A tyrosine on a β-strand of bacterial riboflavin synthase marks this binding site, offering an aromatic ring to pack against and a hydroxyl for hydrogen bonding. Around it lie a phenylalanine, two isoleucines and a scattering of polar and charged side chains. The binder is a nanobody of 119 residues. All structures and outcomes here come from a model, and experiments might show different effects on binding.

Target sequence: MDKIFTGVVQGTALILKIEENNDHLIHIVQFPEELLTGLAIGDSVSYNGCCLTVAAIDNSHVGFYLFTDTLLKTALGRLAAGDKVNIERVAA

Starting nanobody: QVQLQESGGGLVQAGGSLRLSCAASGSTSNIIFMGWYRQAPGKLRELVAAIVGFPEIYYADSVKGRFTISRDNAKNTVYLQMNSLKAEDTAVYYCNATSFVSYDVEEYWGQGTQVTVSS

Residues are numbered sequentially along each chain, without an antibody numbering scheme. At the outset, the nanobody's I32 and F33 in CDR1, V52 in CDR2 and T98 in CDR3 surround that tyrosine, the target's Y65. CDR2 also covers the target's F67, while the rest of CDR3 reaches toward its K17, E19, I26, I28 and D58. Every edit is made in the nanobody, and each candidate is compared with the working design, the best one found up to that point.

## Candidate 1: S102T

S102T is predicted to be harmful. In CDR3, S102 makes a backbone hydrogen bond with the target's D58. Threonine adds a branching methyl group that could restrict the loop's shape, but its placement is too uncertain to confirm this. Serine stays.

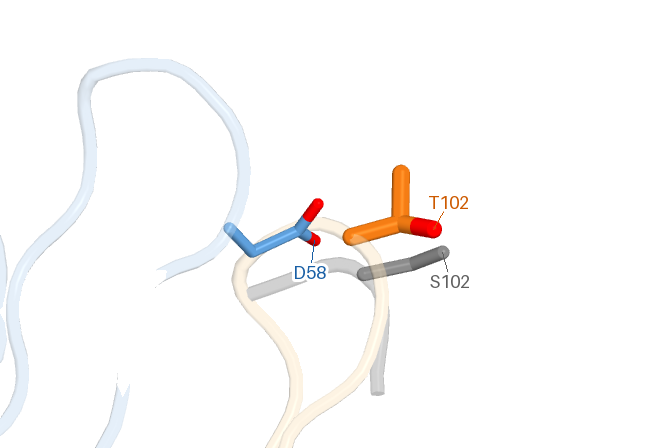
S102T beside the target's D58, with the old side chain gray, the new one orange and target residues blue. These views use one predicted model apiece and draw its polar contacts as dashes; the text counts only contacts that most of the models share.

## Candidate 2: V105F

The CDR3 edit V105F is predicted to be harmless. Valine rests against the target's E19 and I26, and phenylalanine extends to I28 as well. Among other shifts, however, the nanobody's T98 loses its hold on the target's Y65, so gains and losses may cancel. The edit is not kept.

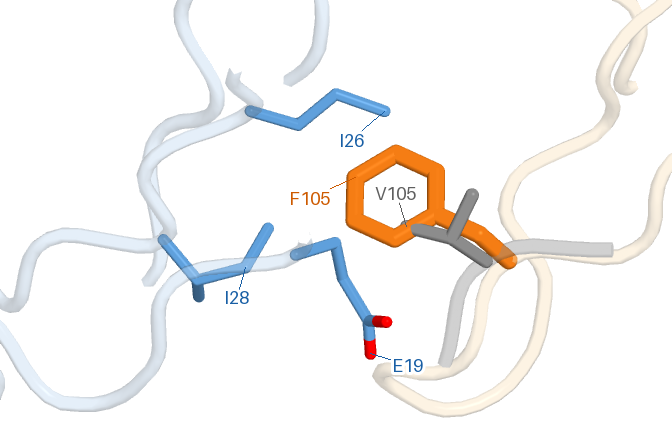
V105F with the target's E19, I26 and I28.

## Candidate 3: Y58D

Y58D leaves the score essentially level. The CDR2 tyrosine lies against the target's F67, and the much smaller aspartate still reaches that ring. A large aromatic side chain seems dispensable here, but the acid offers no advantage, and tyrosine remains.

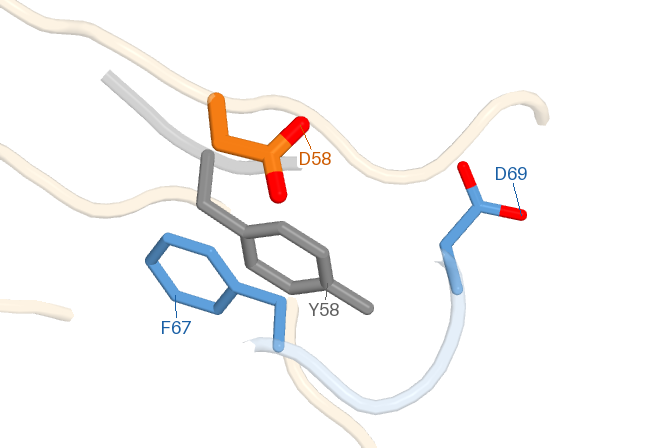
Y58D near the target's F67 and D69.

## Candidate 4: F33Y

In CDR1, F33Y is predicted to be harmless. Phenylalanine touches three target rings, H24, Y65 and F67. Tyrosine adds only a hydroxyl, but the model gives it no reliable position, so whether those contacts survive is unclear. The working design is unchanged.

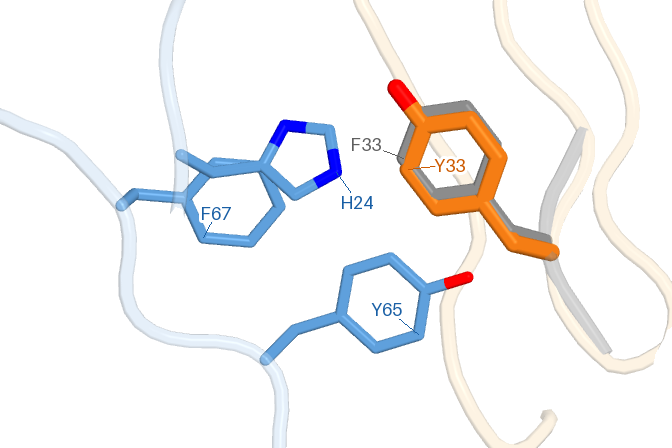
F33Y among the target's H24, Y65 and F67.

## Candidate 5: Y58H

Y58H is superior by the score. Histidine presents a smaller, more polar ring to the same target residue, F67, while the nanobody's Y103 slips away from the target's K17 and I28. These contacts do not explain the gain. H58 enters the working design.

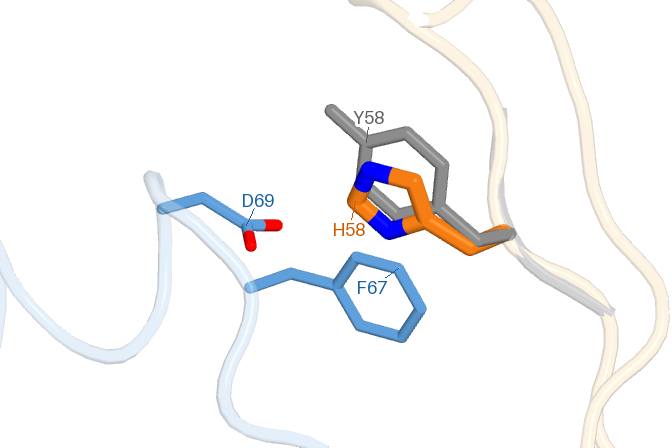
Y58H near the target's F67 and D69.

## Candidate 6: I32Y

I32Y is predicted to be harmful. This CDR1 isoleucine fits against the target's A56 and Y65, a nonpolar surface suited to an aliphatic side chain. Tyrosine may be too long for the space, although its pose is too doubtful to show a clash. Isoleucine is retained.

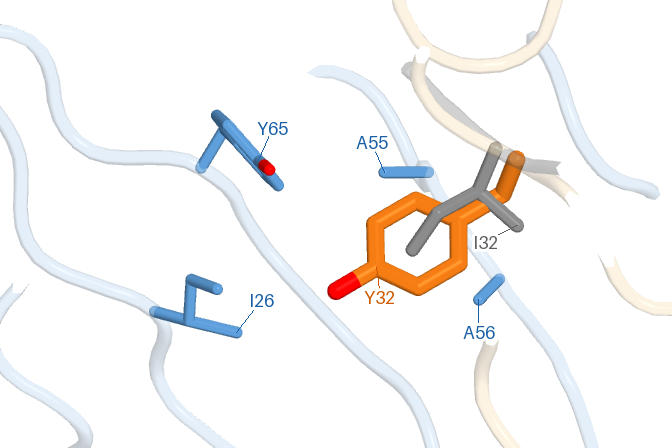
I32Y with the target's I26, A55, A56 and Y65.

## Candidate 7: T98D

The model predicts T98D to be helpful. In the working design, this threonine at the base of CDR3 only grazes the target's Y65, whereas aspartate forms a hydrogen bond with it. A carboxylate is a good acceptor for a tyrosine hydroxyl, which probably accounts for the gain, even though the nanobody's D104 now sits near the like-charged target E19. D98 is carried forward.

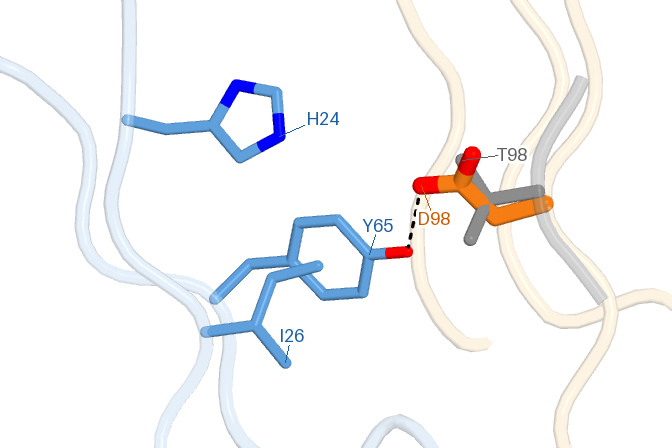
T98D with the target's H24, I26 and Y65.

## Candidate 8: F100Y and Y103Q

Together, the CDR3 edits F100Y and Y103Q are inferior by the score. Tyrosine at 100 keeps phenylalanine's contacts with the target's I28, A56 and D58. Y103 lies against the target's D58 and H61 and forms hydrogen bonds to N59 and, through the backbone, K17. Glutamine engages only H61, gaining a hydrogen bond there. The lost contacts could be responsible, as could a hydroxyl in the partly nonpolar surroundings of position 100. Neither edit is tested alone, and both are dropped.

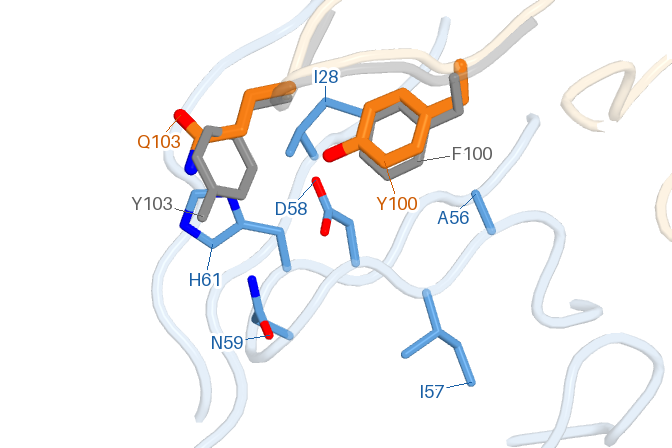
F100Y and Y103Q with the target's I28, A56, I57, D58, N59 and H61.

## Candidate 9: F33Y and Y103S

Pairing F33Y with Y103S is predicted to be harmless. Y33 touches the target's H24, Y65 and F67, just as phenylalanine does. Serine at 103 gives up tyrosine's bonds to the target's K17 and N59 but forms hydrogen bonds with D58 and H61. A level result can mean two neutral edits or two opposing ones. The pair is not adopted.

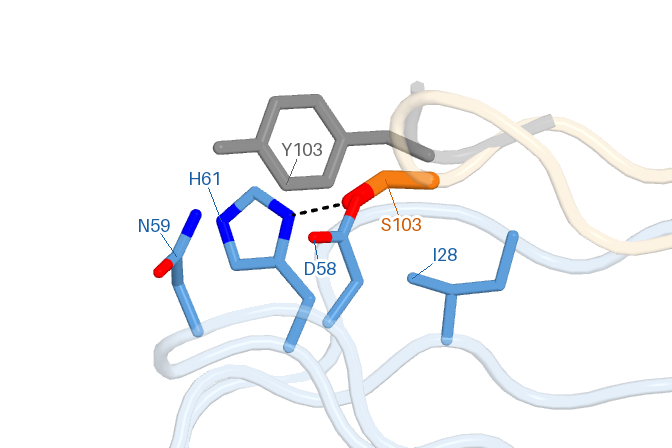
Y103S with the target's I28, D58, N59 and H61.

## Candidate 10: Y103S

On its own, Y103S is predicted to be helpful. Serine loses the bond to the target's N59 but keeps the backbone bond to K17, and adds hydrogen bonds to D58 and H61, including a backbone bond with D58. A short side chain plausibly lets the loop settle close to these polar partners. The comparison also suggests that F33Y offsets this benefit in the preceding candidate. S103 joins the working design.

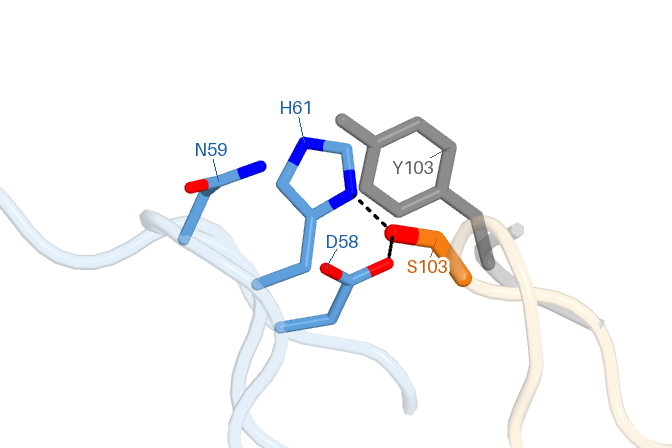
Y103S with the target's D58, N59 and H61.

## Candidate 11: H58Y

Restoring tyrosine with H58Y makes no real difference to the score. Either ring lies against the target's F67, though with tyrosine the nanobody's F33 loses touch with the target's H24. Histidine's earlier advantage seems to depend on the rest of the design. H58 stays.

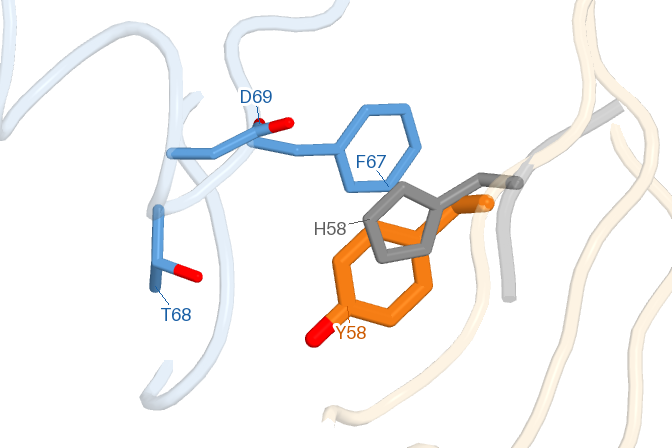
H58Y near the target's F67, T68 and D69.

## Candidate 12: H58M

H58M is far inferior by the score. Methionine still contacts the target's F67, while over in CDR3, S103 loses a hydrogen bond to the target's D58. The flexible, nonpolar chain may seat the nanobody differently from histidine, tyrosine or aspartate, but the contacts hardly explain so large a fall. Histidine is kept.

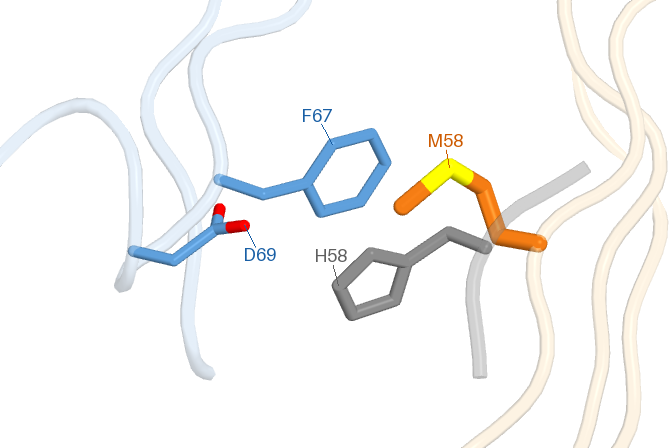
H58M near the target's F67 and D69.

## Candidate 13: F33L

F33L is predicted to be harmless. Leucine keeps the contact with the target's Y65 and gives up H24 and F67, while the neighbouring nanobody residue I32 gains the target's A55. Position 33 apparently does not need to touch all three rings. With no gain, the edit is set aside.

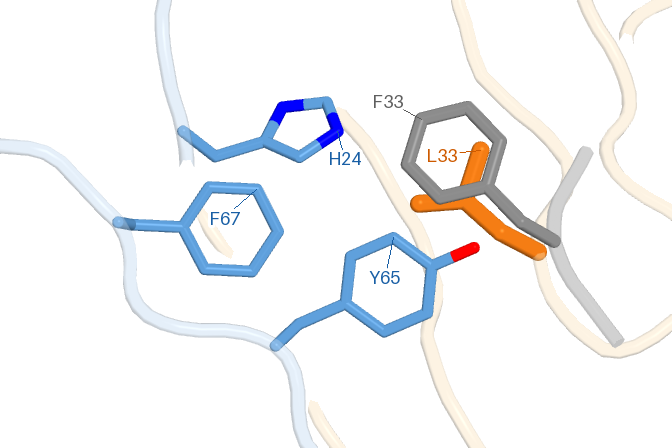
F33L among the target's H24, Y65 and F67.

## Candidate 14: F33M and E56Q

The combination of F33M and E56Q is predicted to be helpful. Methionine, like leucine, contacts only the target's Y65. In CDR2, glutamine keeps glutamate's contact with the target's T53 while removing a negative charge. The nanobody's A50 now reaches the target's F67 and its V52 reaches A55, suggesting a closer fit of CDR2. Neither edit can be credited separately, and both are carried forward.

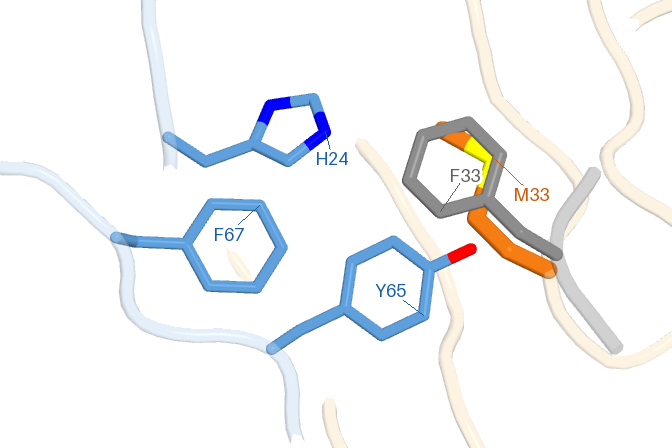
F33M among the target's H24, Y65 and F67.

## Candidate 15: V105F

In the present working design, V105F is inferior by the score. Phenylalanine keeps valine's contacts with the target's E19 and I26 and adds I28 and Y65, so more contact is not necessarily better. The same edit is neutral in the starting nanobody. One possibility is that the ring now intrudes where the nanobody's D98 engages Y65, although that bond persists. Valine remains.

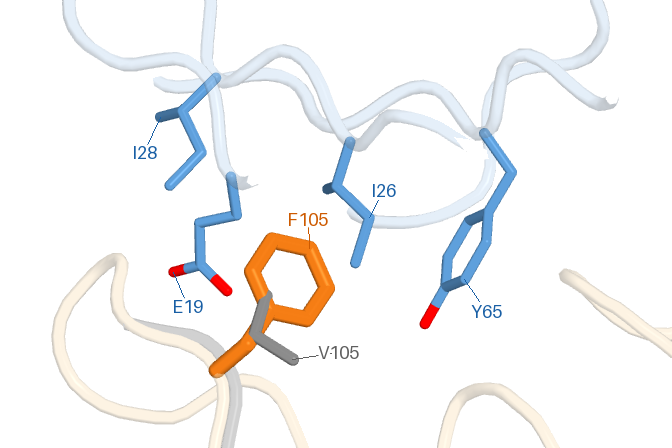
V105F with the target's E19, I26, I28 and Y65.

## Candidate 16: D98W

D98W is predicted to be very harmful. Tryptophan lies against the target's N21 and I26 and forfeits aspartate's hydrogen bond to Y65, and the nanobody's I32 loses Y65 too. A new bond from the nanobody's E107 to the target's N21 does not compensate. The bulky ring probably disrupts the fit around the target's tyrosine, and D98 stays.

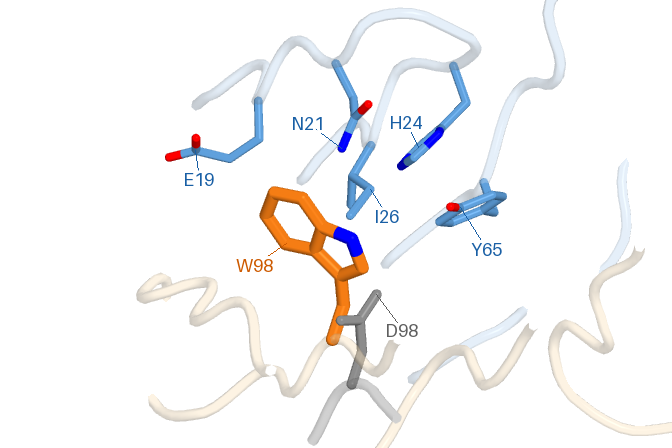
D98W with the target's E19, N21, H24, I26 and Y65.

## Candidate 17: E107H

By the score, E107H is superior. This glutamate near the end of CDR3 makes only glancing contact with the target's N21. Histidine instead rests against the target's E19 and forms a hydrogen bond with it. Replacing a negative charge with a hydrogen-bond donor beside an acidic residue is a likely source of the gain. H107 is adopted.

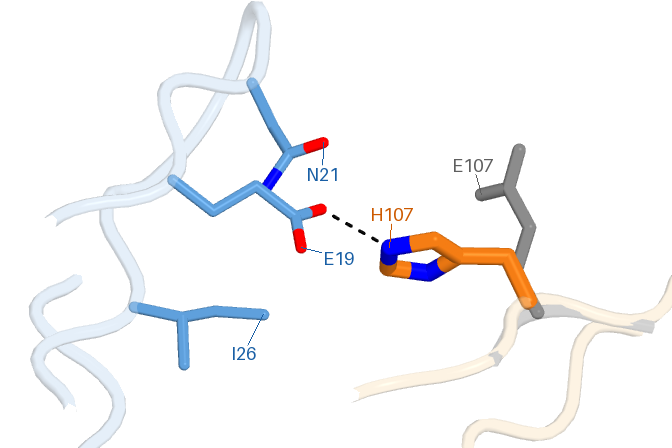
E107H with the target's E19, N21 and I26.

## Candidate 18: S102T and V105F

Combined, S102T and V105F are predicted to be harmful. Threonine, like serine, only brushes the target's D58. Phenylalanine spreads from valine's sole partner, I26, to the target's I28, G63 and Y65. Despite new hydrogen bonds elsewhere, the nanobody's I32, L47 and A50 lose the target's A56, D23 and F67, respectively. Added bulk in CDR3 may shift the whole binder, though the two edits' shares cannot be separated. Neither is kept.

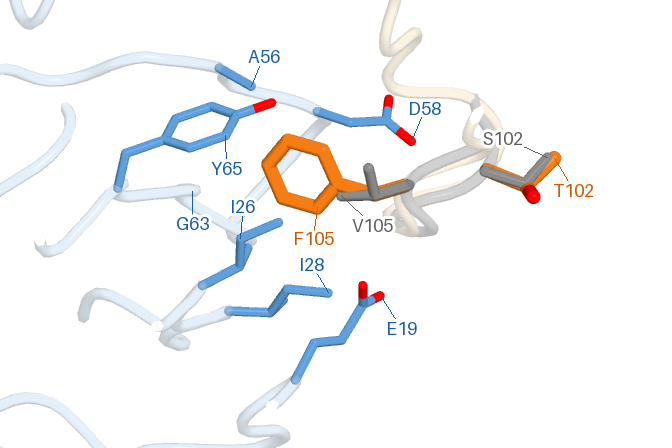
V105F and S102T with the target's E19, I26, I28, A56, D58, G63 and Y65.

## The resulting design and its site

The best design overall is candidate 17, which carries F33M, E56Q, Y58H, T98D, Y103S and E107H. It is far superior to the starting nanobody by the score, and its interface is predicted with confidence.

Final nanobody: QVQLQESGGGLVQAGGSLRLSCAASGSTSNIIMMGWYRQAPGKLRELVAAIVGFPQIHYADSVKGRFTISRDNAKNTVYLQMNSLKAEDTAVYYCNADSFVSSDVEHYWGQGTQVTVSS

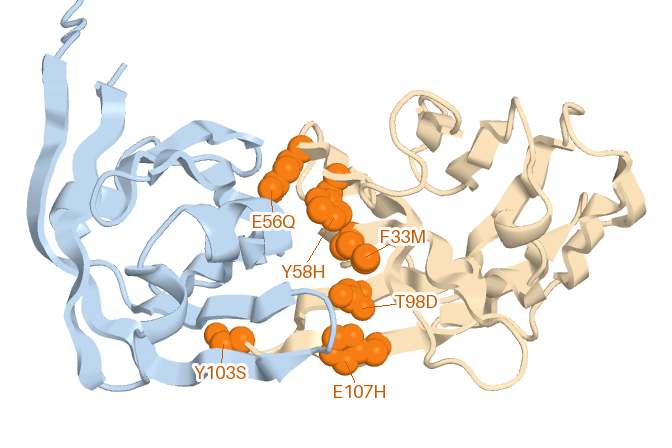
The whole final complex, with the target pale blue, the nanobody pale orange and the side chains that differ from the start as orange spheres.

The predictions favor a binder that surrounds the target's Y65 with moderately sized nonpolar side chains, here I32, M33 and V52, and offers it a small hydrogen-bond acceptor at position 98. The nanobody's L47, A50, V52, Q56 and H58 cover the target's F67. Histidine is favored at binder position 58, with tyrosine comparable in a later background, while M33 and Q56 are supported only as a pair.

Along CDR3, the modelled interface places F100 and a compact V105 over the target's I28 and I26. Short polar groups match the charged and polar residues around them: the nanobody's S103 bonds to the target's D58 and H61, its H107 bonds to E19, and its D104, never varied, forms a salt bridge with K17.

The predictions argue most strongly against tryptophan at binder position 98 and methionine at 58. They also disfavor tyrosine at 32, threonine at 102 and, once the surrounding residues are refined, phenylalanine at 105. On this surface, they favor well-placed hydrogen bonds and a close fit over added bulk.